# An antibody Fv against periplasmic divalent cation tolerance protein

The target is periplasmic divalent cation tolerance protein from Alteromonadaceae: MSSQFCIVLTTCPTKKQAEKIASELVNLKLAACVQISQPISSFYHWEDEIVTDSEMHLVIKTMSNKLEQAYKLTLSMHPYDIPQWIILDNVSSSESYLNWIKSSLK

The starting Fv has a heavy chain (HC) and a light chain (LC), each numbered sequentially: VH: QVQLQESGPGLVKPSETLSLTCTVSGFSVSDHSLHWVRQAPGKGLEWLGVIRFNGETVYNTPFTSRLTISVDTSKNQFSLKLSSVTAADTAVYYCARQFKYWLYHWGQGTLVTVSS VL: EIVLTQSPDFQSVTPKEKVTITCRASQSVDILLHWYQQKPDQSPKLLIKHSDKLLSGIPSRFSGSGSGTDFTLTINSLEAEDAATYYCQQTWGPSWTFGQGTKLEIK

Predicted structure:
């Protein structure tokens, strides 16, 4: 009833794995669209060192009522220890785009 | 400082259950995926399984009927139980913490001998 | 199960020589292939993640390459301290596996 348009940001290590996750999310109607970036560089502290990774960035377009199932599916396919799962809620969209999102998730 | 330390009996009789505990410090067992790996004397590394940060377990196929990996959050420990052991289960057993897609932090290992 | 086969099983090597160890996967593991070093009576130590990314603190004489099914670890000027057993590991599948290991000895 009050499901909202939301965007999820996540990463994974390879293009093939990103495509596998994206395909399954769309096929199971847990996302209307998943966008996969060119490789990104990630910098972070670990064990008092700065480490770097090359990763694929995924932008998942979905509705809030799909988030739990989308997360569980992604975890089942993603061997990553603590995967990024950043939810941007309260996202504005054109009306026609939002309608397309909703219809894609039926 | 991240540390892992294996403990348990060094000798187990055939057909009994091998039971090991990994005590960790510097992190919570509930926040990471945690693995057991073993190495028979003079042999290579053998991955046994993982308990993921979300509580799901994945076991190496030969061990699915005998292996249980579990966590005890209150003691900040995770454990391995391997039932119906034989001499083939004699090995050094390592616990290890996953980071991203690999094993970086390892315990020092503990030898378990299966012998009458 | 994804089987990793290393070559050679053993190699006796002269210091300062180049050493190459191969790892072949029974199916593609993309770049989710890692290399570990294990010295006698020690725990394994991660050297290289994701096929070719050297960890901080590991000497630059170590390098890795490959994707899919064929992977290589190279030591470009072997030092005495590099005598150890080397393992590849895949983390593509739900069940992780190690190669059988490659033991390097110093002549």
């Amino acid at each position: 009833m009050s499901s909202q348009f939301c965007i999820v940001l996540t990463t994974c290590p390879t293009k093939k794995q990103a495509e596998k996750i994206a395909s399954e999310l769309v096929n199971l109607k847990l996302a209307a669209c998943v966008q996969i970036s060119q490789p990104i560089s990630s910098f972070y502290h670990w064990e008092d060192e700065i480490v770097t990774d090359s990763e694929m960035h995924l932008v998942i377009k979905t509705m809030s009522n799909k988030l739990e199932q989308a997360y569980k599916l992604t975890l089942s396919m993603h061997p990553y220890d603590i995967p990024q799962w950043i939810i941007l809620d309260n996202v504005s969209s054109s009306e026609s785009y939002l309608n397309w999102i909703k219809s894609s998730l039926k | 400082q991240v540390q892992l330390q294996e403990s348990g009996p060094g000798l187990v009789k055939p057909s009994e259950t091998l039971s090991l505990t990994c005590t960790v410090s510097g992190f919570s067992v509930s926040d990471h995926s945690l693995h057991w790996v073993r190495q028979a004397p003079g042999k290579g590394l053998e991955w046994l399984g993982v308990i993921r940060f979300n509580g799901e377990t994945v076991y190496n196929t030969p061990f699915t009927s005998r292996l249980t990996i579990s966590v005890d959050t209150s003691k900040n420990q995770f454990s391995l139980k391997l039932s119906s052991v034989t001499a083939a289960d004699t090995a050094v057993y390592y616990c290890a913490r996953q980071f991203k897609y690999w094993l970086y932090h390892w315990g020092q290992g503990t030898l378990v001998t299966v012998s009458s | 199960e994804i089987v990793l086969t290393q070559s050679p099983d053993f190699q006796s090597v002269t210091p300062k020589e180049k050493v190459t160890i191969t790892c072949r996967a029974s199916q593609s593991v993309d770049i989710l292939l890692h290399w570990y070093q294990q010295k006698p009576d020690q725990s394994p130590k991660l050297l290289i993640k994701h096929s070719d990314k050297l960890l901080s603190g590991i000497p630059s004489r170590f390098s890795g390459s490959g994707s899919g099914t064929d992977f290589t670890l190279t030591i470009n000027s072997l030092e005495a301290e590099d005598a150890a057993t080397y393992y590849c590991q895949q983390t593509w599948g739900p069940s992780w596996t190690f190669g059988q290991g490659t033991k390097l000895e110093i002549k």

Every structure and binding outcome described here is computed rather than measured.

## The heavy-chain loops and their light-chain partners

HC Asp31→Tyr + HC Arg52→Gln + HC Phe53→Tyr is predicted to bind far worse than the starting design. Originally, HC Arg52 hydrogen-bonds to the backbone of target Leu75, HC Phe53 rests against target Leu75, Asp81 and Pro83, and HC Asp31 grazes target Ile82. The variant cannot be placed reliably on the target, so the cause is unresolved.

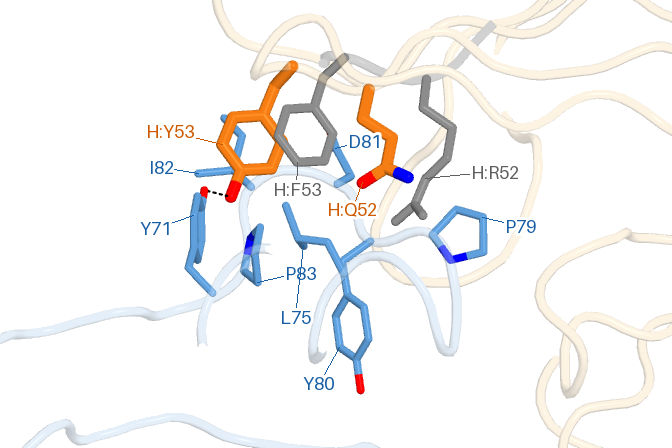
HC Phe53→Tyr and HC Arg52→Gln near target Leu75, Asp81 and Pro83, with old side chains gray, new ones orange and target residues blue. Dashes in these pictures mark polar contacts in a single prediction; the text counts only contacts that most of the models share.

With HC Phe99→Val + LC Lys49→Gln, the Fv is predicted to bind worse. The smaller valine still meets target Trp46 but no longer Tyr44, while the neutral glutamine gives up a salt bridge to target Asp53. HC Tyr101 also loses its hydrogen bond to target His78. Any of these losses could contribute.

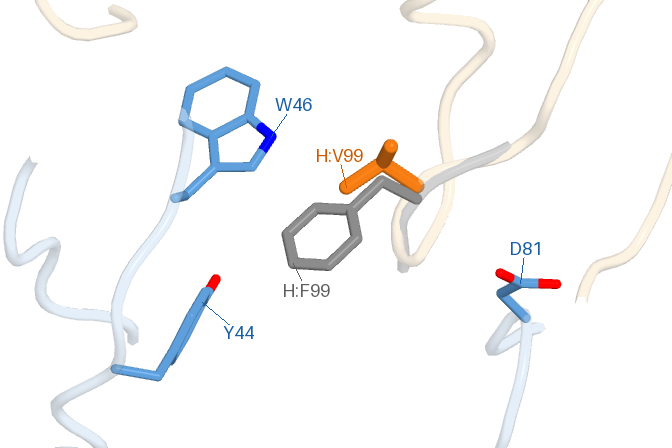
HC Phe99→Val beside target Tyr44 and Trp46.

Far worse binding is predicted for HC Lys100→Tyr + LC Trp92→His, which yields no dependable model. The lysine lies against target Tyr44 and Tyr80, pairs with Asp53, and hydrogen-bonds to Tyr80 and, backbone to backbone, Asp81. Removing its charge is a plausible cause, although LC Trp92, which contacts target Gln17, changes too.

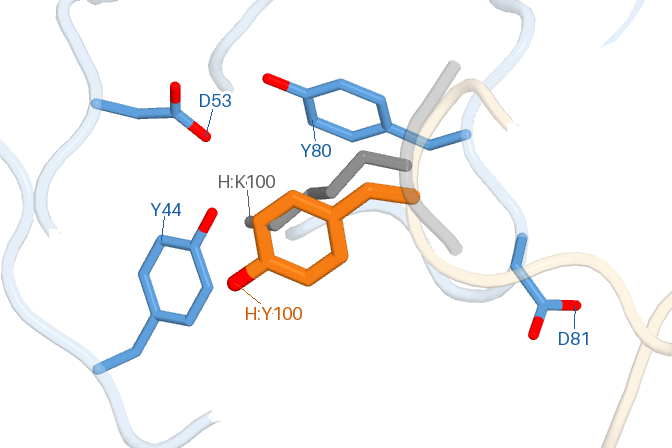
HC Lys100→Tyr among target Tyr44, Asp53, Tyr80 and Asp81.

HC Phe53→His + HC Arg97→Met + LC Ile31→Leu leaves predicted binding about the same. The histidine trades phenylalanine's contacts for packing against target Ile82 and a hydrogen bond to the Asp81 backbone. The methionine reaches target Trp46, and the leucine preserves contact with Thr14. Gains may be offset by losses, since HC Lys100 and HC Tyr101 shed their hydrogen bonds to target Tyr80 and His78, respectively.

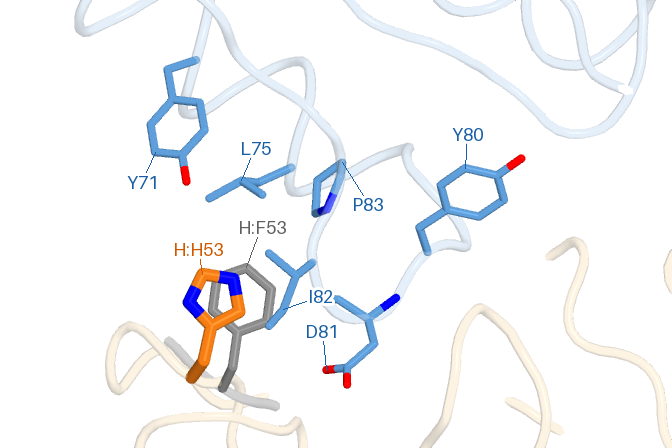
HC Phe53→His near target Leu75, Asp81 and Ile82.

The variant HC Ser33→Asn + HC Phe99→Leu + HC Tyr101→Leu + LC Ser56→Tyr is predicted to bind worse. It replaces serines that hydrogen-bond to target Asp81 and Glu49, and removes aromatic rings, including the tyrosine covering target Pro13, His78, Pro79 and Tyr80. Its own contacts are too uncertain to interpret. The starting design remains the current lead.

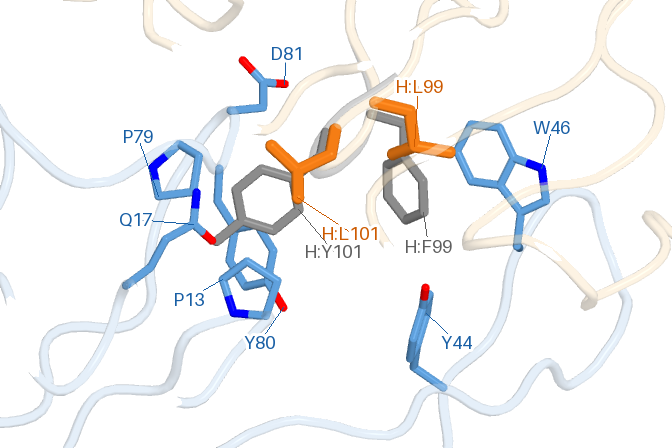
HC Tyr101→Leu and HC Phe99→Leu with target Pro13, Tyr44, Trp46 and Tyr80.

## The middle of CDR-H3

HC Ser33→Thr + HC Glu56→Arg + HC Lys100→Arg is predicted to bind worse. HC Arg100 pairs with target Glu55 instead of Asp53 and lacks lysine's packing against Tyr44. HC Thr33 hydrogen-bonds to the target Asp81 backbone, while HC Arg56 only brushes target Ser76. Elsewhere, HC His32 and HC Tyr101 lose their hydrogen bonds to the target.

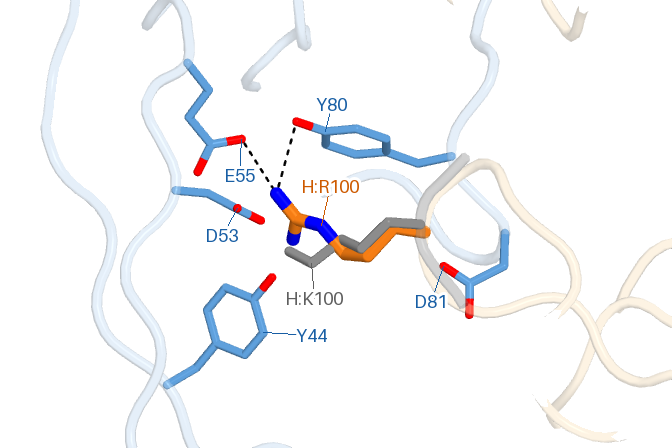
HC Lys100→Arg near target Tyr44, Asp53, Glu55 and Tyr80.

HC Glu56→Asp + HC Lys100→Arg + HC Tyr101→Met + LC Thr91→Val is predicted to bind better and becomes the current lead. Here arginine's broad guanidinium group bridges both target Asp53 and Glu55, and packing against Tyr44 survives. The methionine keeps target Pro13, Pro79 and Tyr80 but releases His78; HC Asp56 and LC Val91 make no stable contact. The extra salt bridge may outweigh the hydrogen bonds to target Asp81 that HC His32 and HC Ser33 lose. Given the preceding variant, any benefit from arginine seems to depend on its surroundings.

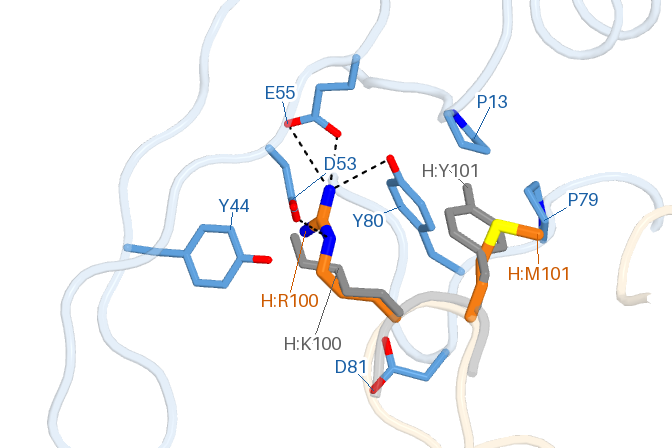
HC Lys100→Arg and HC Tyr101→Met with target Pro13, Asp53, Glu55 and Tyr80.

Adding HC Ser33→Tyr + HC Arg100→Met gives a variant predicted to bind far worse, with no trustworthy bound structure. Methionine cannot replace the salt bridges to target Asp53 and Glu55, and tyrosine may be too bulky where serine sits against target Asp81.

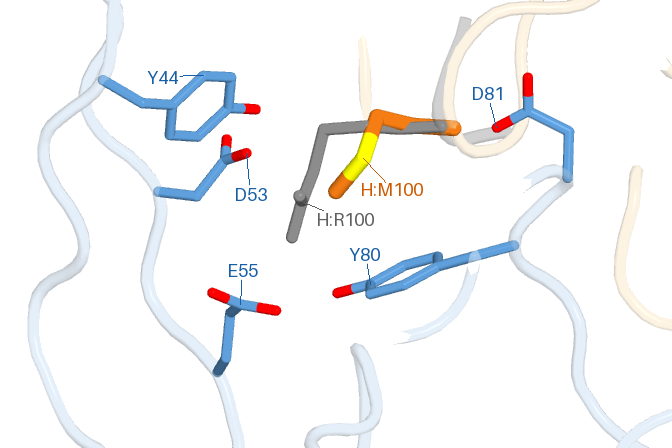
HC Arg100→Met beside target Asp53, Glu55 and Tyr80.

Better binding is predicted for HC Met101→Tyr + LC Ser51→Arg, and both mutations are carried forward. The restored tyrosine covers target Pro13, Pro79 and Tyr80, as methionine does, while LC Arg51 has no lasting target contact. HC His32 and HC Ser33 regain their hydrogen bonds to target Asp81. A rigid ring may seat the loop better, but the direct contacts do not explain the gain.

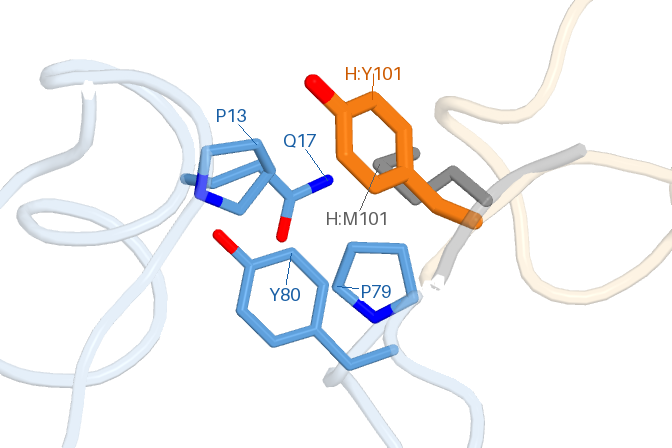
HC Met101→Tyr near target Pro13, Pro79 and Tyr80.

## CDR-H2, CDR-L3 and the neighboring loops

HC Asn54→Leu + LC Trp96→Ile is predicted to bind far worse than the current lead. The original residues only skim target Leu75 and Pro79, respectively, and the variant's placement is uncertain, so contacts offer little explanation. A tryptophan at this LC position often supports the pairing of antibody chains, which isoleucine might disturb.

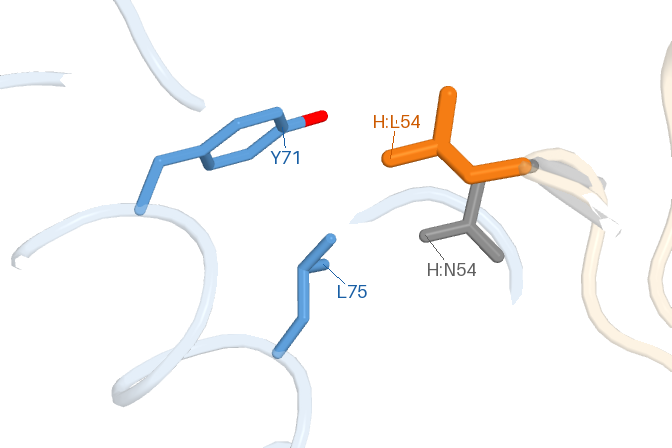
HC Asn54→Leu beside target Tyr71 and Leu75.

For HC Ser33→Ala + HC Phe99→His + HC Arg100→Lys + LC Ser95→Leu, the prediction is worse binding. Lysine retains the salt bridges to target Asp53 and Glu55 but loses the hydrogen bond to Tyr80, and neither it nor the histidine lies against Tyr44. Alanine forfeits the side-chain hydrogen bond to target Asp81, and LC Leu95 makes no stable contact. Charge pairing alone therefore appears insufficient.

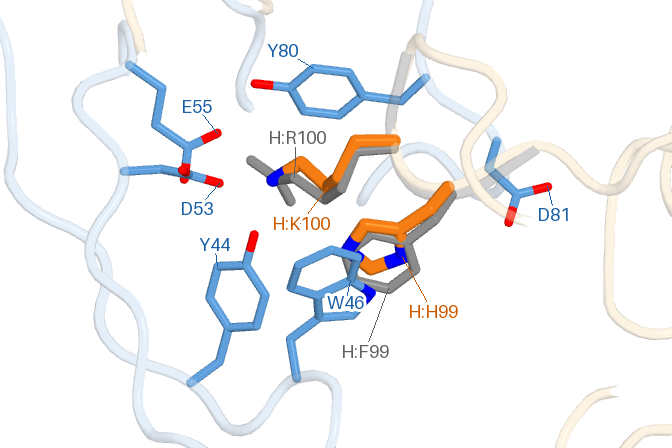
HC Arg100→Lys and HC Phe99→His with target Tyr44, Trp46, Asp53 and Glu55.

HC Asn54→Leu + LC Val29→Asp + LC Ser95→Tyr is predicted to bind better and takes over as the current lead. The leucine makes hydrophobic contact with target Leu75, and the aspartate forms a new salt bridge with target Lys16; LC Tyr95 has no consistent target partner. HC Tyr101 gains a hydrogen bond to target Asp53, while HC His32 and HC Ser33 again lose theirs to target Asp81. Because HC Leu54 is tolerated here, the earlier decline more likely reflects LC Trp96→Ile.

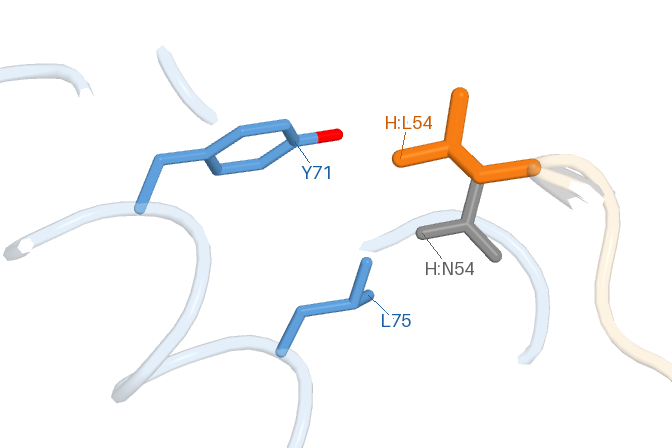
HC Asn54→Leu with target Tyr71 and Leu75.

## Aromatic and charged contacts across the interface

With HC Phe53→Ala + HC Arg100→Val, the design is predicted to bind far worse. Alanine keeps target Ile82 but loses Leu75. Valine retains packing against target Tyr80 and the backbone pairing with Asp81, but neither the salt bridges nor the hydrogen bonds to Tyr44 and Tyr80. Renewed hydrogen bonds from HC His32 and HC Ser33 to target Asp81 evidently do not compensate.

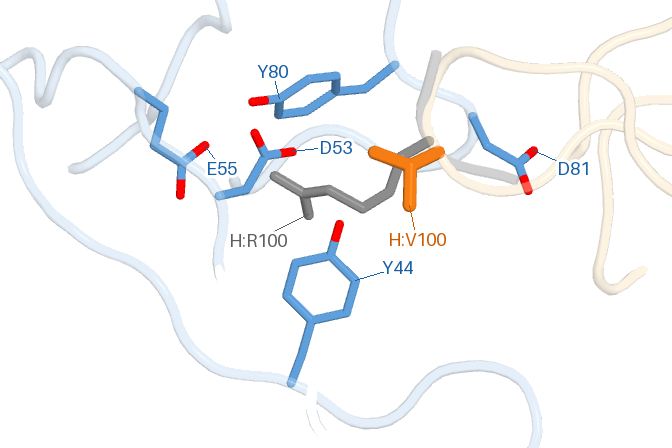
HC Arg100→Val among target Tyr44, Asp53, Glu55 and Tyr80.

HC Phe53→Lys + HC Gln98→Asp + LC Asp29→Gln + LC Trp92→Tyr is also predicted to bind far worse. HC Asp98 loses glutamine's hydrogen bond to the target Pro79 backbone and puts a negative charge beside target Asp81, probably causing repulsion. HC Lys53 misses target Leu75, LC Gln29 abandons the salt bridge to target Lys16, and LC Tyr92 exchanges packing against target Lys16 and Gln17 for a hydrogen bond to Lys20.

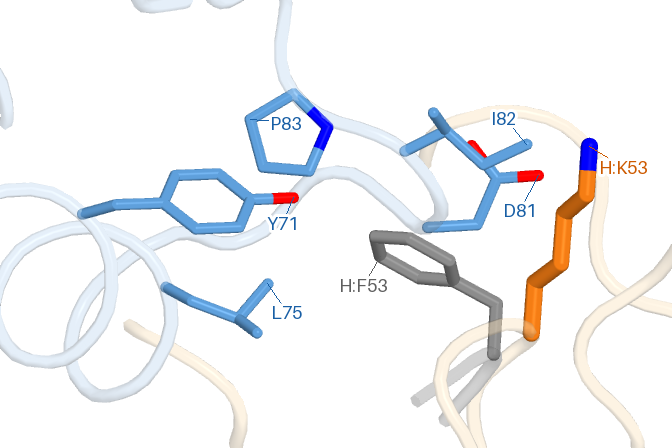
HC Phe53→Lys near target Leu75, Asp81 and Ile82.

Predicted binding is essentially unchanged by HC Tyr101→Ser + HC Trp102→Tyr, so the current lead stands. The serine gives up contacts with target Pro13 and Asp53 and only grazes Pro79 and Tyr80, while HC Tyr102 lacks tryptophan's contact with target Trp46. New interactions with target Asp53, including a salt bridge from LC Lys49, may make up the difference.

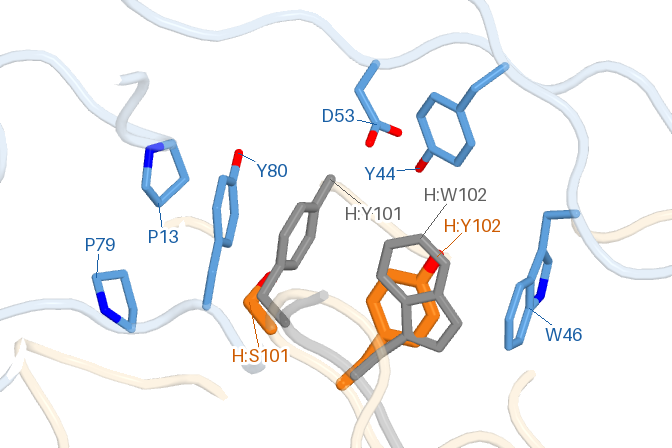
HC Tyr101→Ser and HC Trp102→Tyr with target Pro13, Trp46, Asp53 and Tyr80.

## The interface as a whole

The best design carries HC Asn54→Leu + HC Glu56→Asp + HC Lys100→Arg + LC Val29→Asp + LC Ser51→Arg + LC Thr91→Val + LC Ser95→Tyr. It is predicted to bind far better than the starting Fv, with a confidently modelled interface.

Its sequence is: VH: QVQLQESGPGLVKPSETLSLTCTVSGFSVSDHSLHWVRQAPGKGLEWLGVIRFLGDTVYNTPFTSRLTISVDTSKNQFSLKLSSVTAADTAVYYCARQFRYWLYHWGQGTLVTVSS VL: EIVLTQSPDFQSVTPKEKVTITCRASQSDDILLHWYQQKPDQSPKLLIKHRDKLLSGIPSRFSGSGSGTDFTLTINSLEAEDAATYYCQQVWGPYWTFGQGTKLEIK

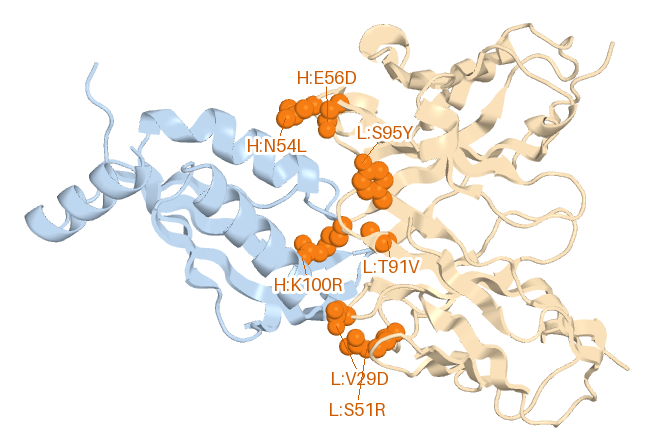
The final complex, with the target pale blue, the binder pale orange and side chains that differ from the start as orange spheres.

No mutation is tested alone, so the target's preferences are inferences. The predictions favor a long, positive side chain at HC 100, ideally an arginine that reaches target Asp53 and Glu55 while lying against Tyr44 and Tyr80. Beside it, they favor phenylalanine at HC 99, spanning target Tyr44 and Trp46, and neutral glutamine at HC 98, bonded to the target Pro79 backbone. Farther out, they favor hydrophobic residues at HC 53 and HC 54 against target Leu75, an acid at LC 29 facing target Lys16, and retention of LC Trp92 and LC Trp96.

HC 101 and HC 102 appear more forgiving, HC 53 can accept histidine, and the CDR-H1 hydrogen bonds to target Asp81 seem dispensable, although every variant replacing HC Ser33 is predicted to bind worse. The predictions argue most strongly against an uncharged residue at HC 100, and also caution against losing contact with target Tyr44 or placing an acid next to target Asp81.